Engineer: The target is the TransThyretin-Related family domain from Caenorhabditis elegans: MTSWTFNFSTFAFLLILPITEGTTKFEFHGQLFCEKDNFNYQITIYEDDIYIDDKISHLPSVLSSSPHLYSATAIDNWDGFWNNFYDLYMIVTHNCTSNGKNKILTVSLGQYPVKDGDISSERNIFVNNAGIDTGDVIA

The starting minibinder is: MLQDIIDSFFEIVELYKKAGLDSDDNIKEAAQDVARYASKFSKEDQRTLKSLAVEKSKTGDKRAAKILIEELEKLIAQ

Co-folded model of the target and the binder:
């Protein structure tokens, strides 16, 4: 009885030690609905956190052409196995606007499990004149 | 595709609300942009888009939904 209990406790302790890190790769893809044949955009992906949101991707500016297909990737390295979900959003800075000026659009990406491996999700976004003026911010 | 347009509109409205920019005029401009984009759709797809907006109004911002539906009704009538 006693030796079995100690062995079980040691075994459970050893099981906890190997599970400390992993990598989640995200790929978001879809269509940006823009009535202009060409426009520029820049995508940044964040993990929503209570204190400070983590930027997990900062993608280069793109000159997009109809039909405005996009692919946005992010990689996050994590520690531990008690975290349940990512809460992700992206910021799209774009000039699909009537006046040609940039706007910032925030798009919720939803929740995803914290797991080792690849996660792919489709997100089509209406960007025509969408978002808040950024002043002189250029994507 | 049509559902994504409706979902995007309501996300844009939520962004406006957080920024204090959710005047009826600003929401109407956003709705007019949706309607203008949809003007190239078939009449059947335009009616489907309106139906999706009506369905979304049950869980979304009802003021914004009314504005969007009015602009889509104008589009369909053209």

All structures and effects on binding discussed here are computed rather than measured. What does V to I at binder position 34, in helix 2, do?

Analyst: It ranks higher and becomes the incumbent. Both side chains rest against target F126, so isoleucine's extra carbon may fill the space beside that ring better.

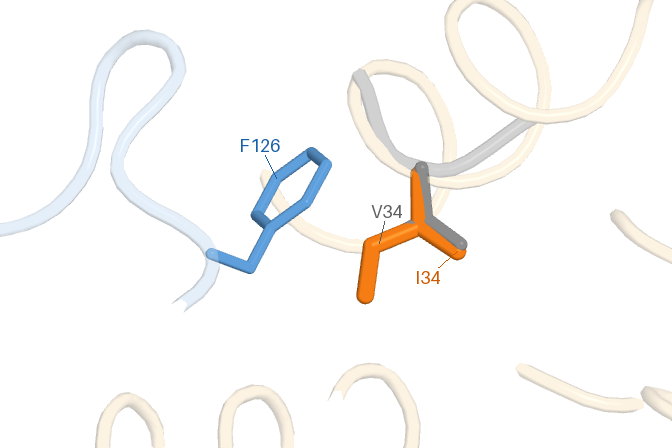
V to I at position 34 beside target F126, with the old side chain gray, the new one orange and the target blue. The close-ups each come from a single predicted structure, whose polar contacts are dashed; the description keeps to bonds found in a majority of the models.

Engineer: And I to L at position 34?

Analyst: It ranks lower, so I34 stays. Leucine still meets target F126, but binder D33 loses that contact, despite gains elsewhere. Branching seems to matter as well as size.

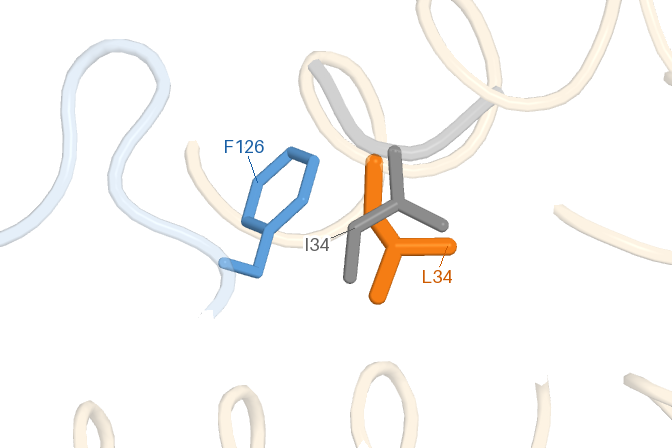
I to L at position 34, with target F126.

Engineer: What about E to R at position 11, in helix 1?

Analyst: That is predicted to diminish binding. Arginine lies against target V107 but gives up glutamate's hydrogen bond to the backbone of target S108, probably a poor trade.

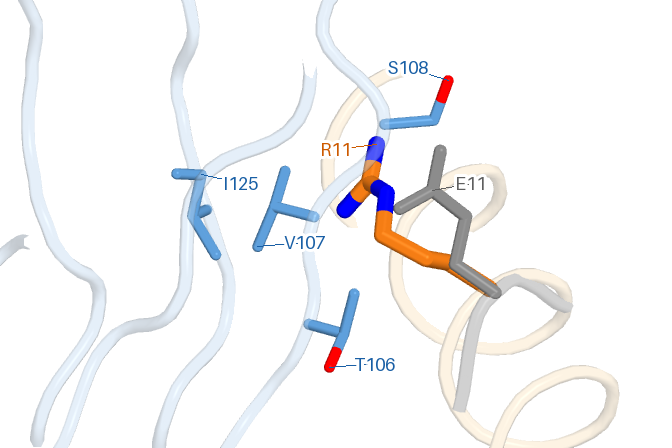
E to R at position 11, with target T106, V107, S108 and I125.

Engineer: D to T at position 4, in the same helix?

Analyst: The mutant ranks far lower. Threonine touches target F33, N124 and I125 but lacks aspartate's hydrogen bond to N124. Binder I5, L15 and D33 also lose contacts, and new packing elsewhere apparently cannot compensate.

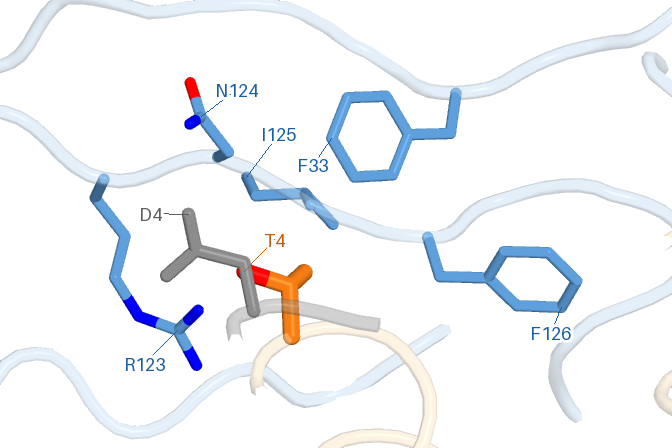
D to T at position 4, with target F33, N124 and I125.

Engineer: How does S to L at position 8 fare?

Analyst: It is predicted to be severely damaging. Serine, on helix 1, sits against target F126 and hydrogen-bonds to its backbone. Leucine is bulkier and has no hydroxyl, a plausible cause, though the mutant cannot be placed reliably.

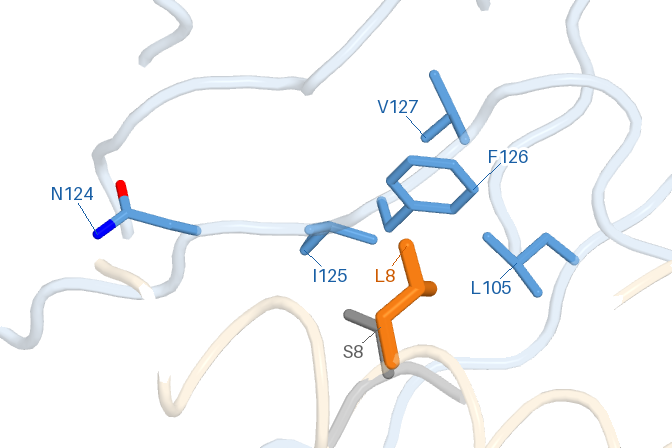
S to L at position 8, laid onto the earlier design's pose, with target N124, I125 and F126.

Engineer: What about Q to E at position 3 together with R to K at position 36?

Analyst: The pair outperforms the incumbent in silico, and both are carried forward. Position 3, in helix 1, has no lasting target contact either way, while K36, in helix 2, keeps arginine's salt bridge to target E35. Binder Y16 now meets target I132, but neither mutation can be credited alone.

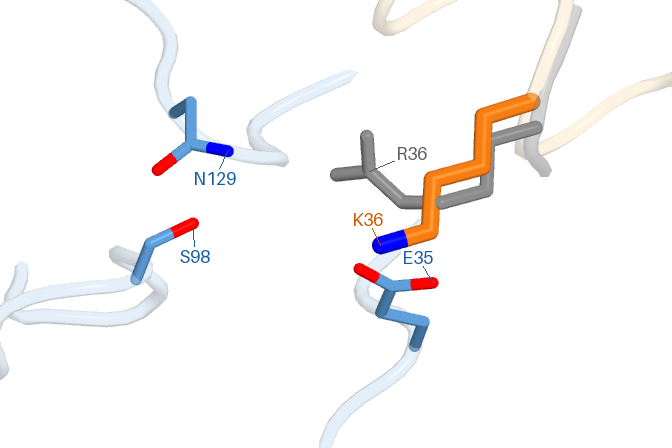
R to K at position 36, with target E35, S98 and N129.

Engineer: Y to I at position 16, in helix 1?

Analyst: It ranks far lower, with no dependable binding geometry. Tyrosine lies against target I132, which the shorter isoleucine may struggle to reach.

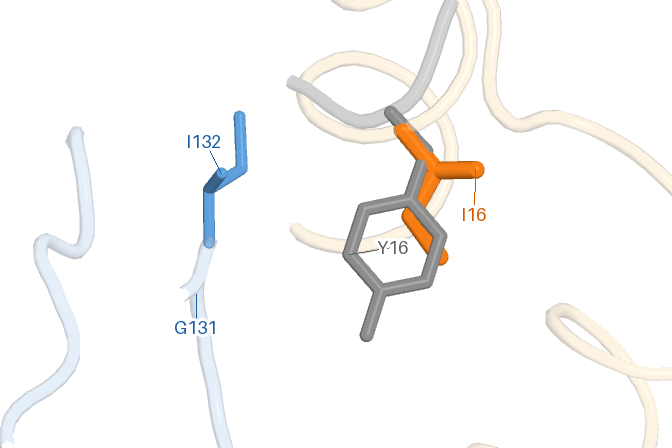
Y to I at position 16, with target G131 and I132.

Engineer: And E to W at position 11?

Analyst: This underperforms in silico. Like arginine, tryptophan contacts target V107 and forfeits the S108 backbone bond, suggesting that added surface cannot replace it.

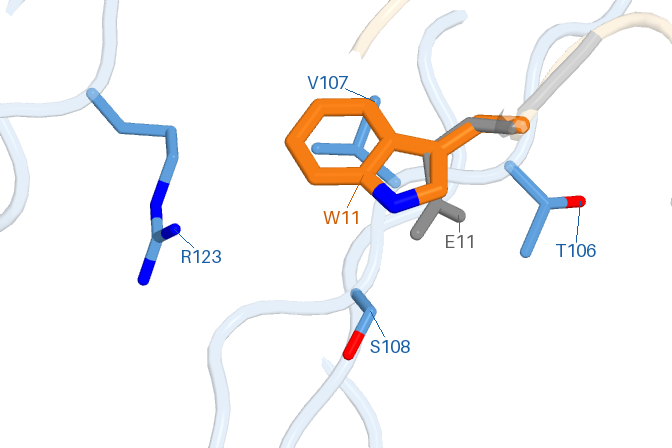
E to W at position 11, with target T106, V107, S108 and R123.

Engineer: What does I to L at position 34 do on the present incumbent?

Analyst: Here it ranks far lower. Leucine only grazes target F126, binder D33 loses its F126 contact and its hydrogen bond to target N129, and binder L15 leaves target L105. Isoleucine's shape may help seat the surrounding interface.

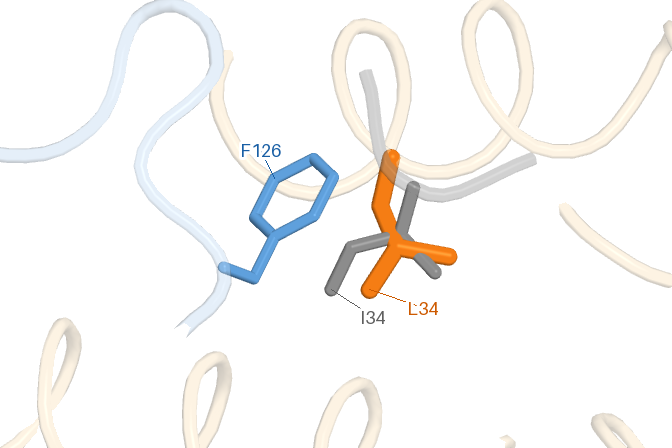
I to L at position 34, beside target F126.

Engineer: How about L to F at position 21 with I to S at position 34?

Analyst: Together they are predicted to diminish binding sharply, and the docking becomes uncertain. In the incumbent, loop residue L21 touches target I132 and I34 meets target F126. Phenylalanine might crowd its site, or small, polar serine might leave a gap, but their effects cannot be separated.

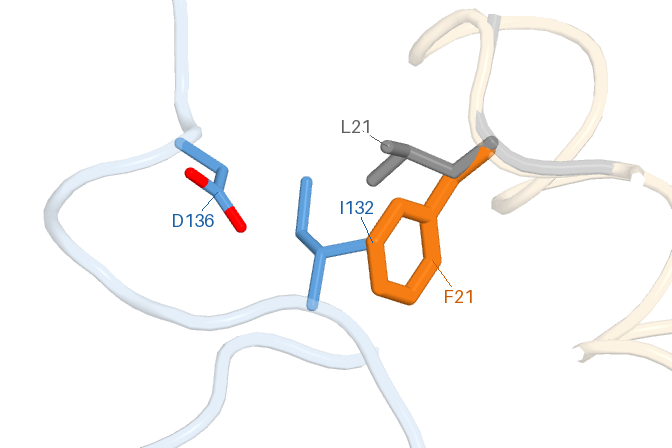
L to F at position 21, laid onto the earlier design's pose, with target I132 and D136.

Engineer: E to K at position 11?

Analyst: It underperforms badly in silico and has no trustworthy placement. Lysine reverses the charge and cannot accept a hydrogen bond, as glutamate presumably does from the target's S108 backbone.

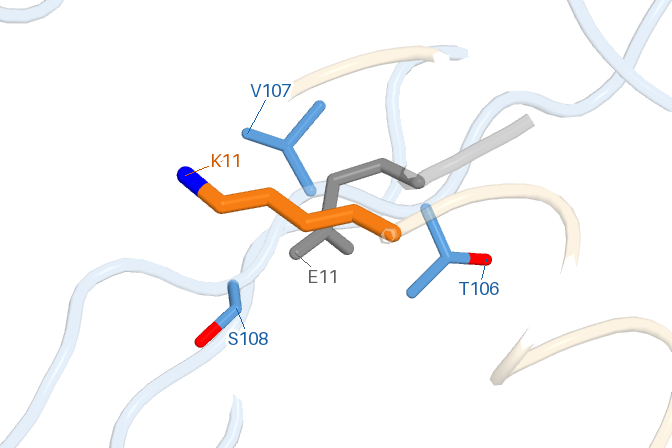
E to K at position 11, with target T106, V107 and S108.

Engineer: And D to R at position 4 plus E to Y at position 11?

Analyst: That mutant ranks far lower, its position on the target unresolved. It removes the carboxylates that bond to target N124 and S108. Either loss could contribute, as could the added bulk.

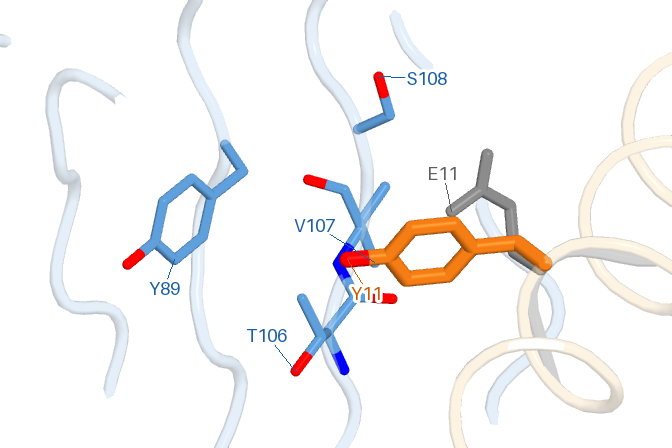
E to Y at position 11, laid onto the earlier design's pose, with target Y89, T106, V107 and S108.

Engineer: What about I to V at position 34, restoring the starting residue?

Analyst: It is predicted to be strongly damaging. Valine may cover target F126 less fully than isoleucine. However, the contacts do not explain why this mutant lacks a reliable pose when the starting design has one.

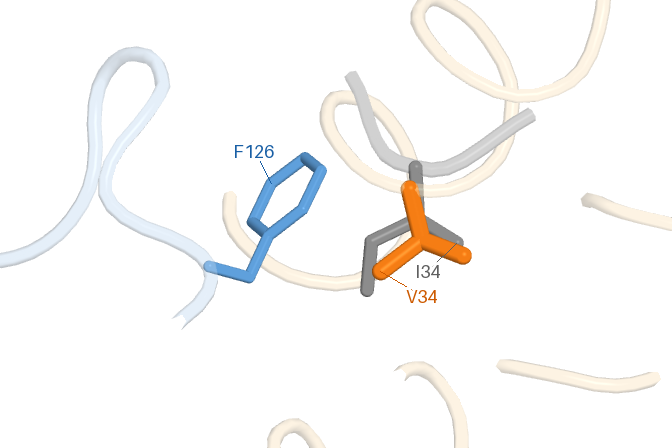
I to V at position 34, with target F126.

Engineer: And I to V at position 12, in helix 1?

Analyst: It ranks far below the incumbent. Isoleucine nestles against target A130, and valine may be too short to meet so small a partner. With no dependable model of the complex, that remains an inference.

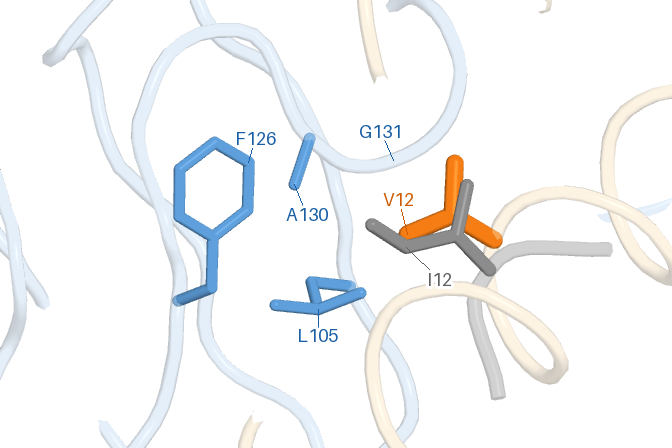
I to V at position 12, with target L105, F126, A130 and G131.

Engineer: What does E to H at position 11 do?

Analyst: It is predicted to diminish binding greatly. Histidine merely brushes target T106, V107 and S108, without the backbone hydrogen bond. This again suggests that glutamate's reach and carboxylate suit the site.

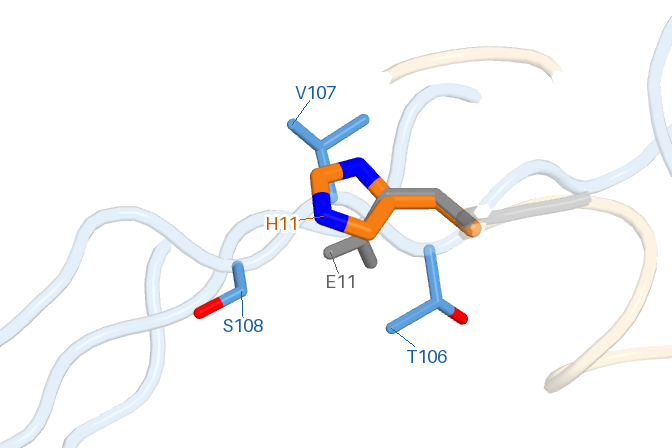
E to H at position 11, with target T106, V107 and S108.

Engineer: And L to N at position 15, in helix 1?

Analyst: It is predicted to boost binding and is kept. Leucine lies against target L105, G131 and I132. Asparagine retains I132, meets target T106 and hydrogen-bonds to its backbone. Pairing an amide with that strand probably outweighs the lost hydrophobic contact.

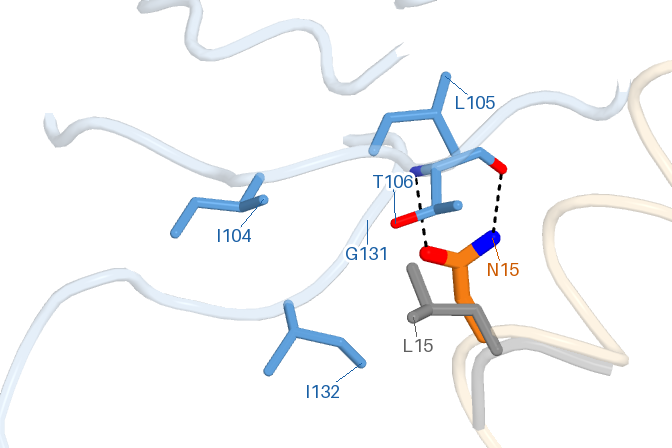
L to N at position 15, with target L105, T106, G131 and I132.

Engineer: Which design is best overall?

Analyst: That last mutant, which ranks far above the start and has a confidently predicted interface. It carries Q to E at position 3, L to N at position 15, V to I at position 34 and R to K at position 36.

Its sequence is: MLEDIIDSFFEIVENYKKAGLDSDDNIKEAAQDIAKYASKFSKEDQRTLKSLAVEKSKTGDKRAAKILIEELEKLIAQ

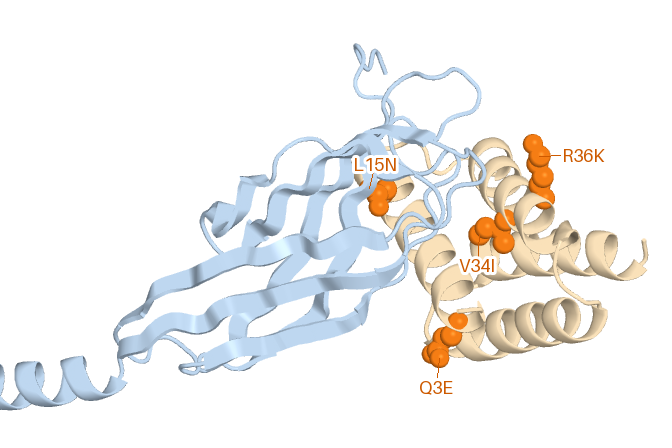
The final complex, with the target pale blue, the binder pale orange and side chains that differ from the start as orange spheres.

Engineer: What does this target want from a binder?

Analyst: The predictions favor polar side chains along helix 1 that hydrogen-bond to the target: aspartate at position 4 for N124, and serine at 8, glutamate at 11 and asparagine at 15 for the backbones of F126, S108 and T106, respectively.

They also favor closely fitted packing. Binder I34, D33 and Y37 gather around target F126, binder I12 meets target A130, and binder Y16, A19 and L21 cover target I132. Binder M1, I5 and Y37 contact target F33, and a positive residue at position 36 pairs with target E35, although no mutant tests whether these last interactions are needed.

The predictions argue against replacing the carboxylates at positions 4 and 11, putting a bulky hydrophobic residue at 8, or shortening the side chains at 12 and 16. At position 34 they prefer isoleucine even over its close relatives, leucine and valine.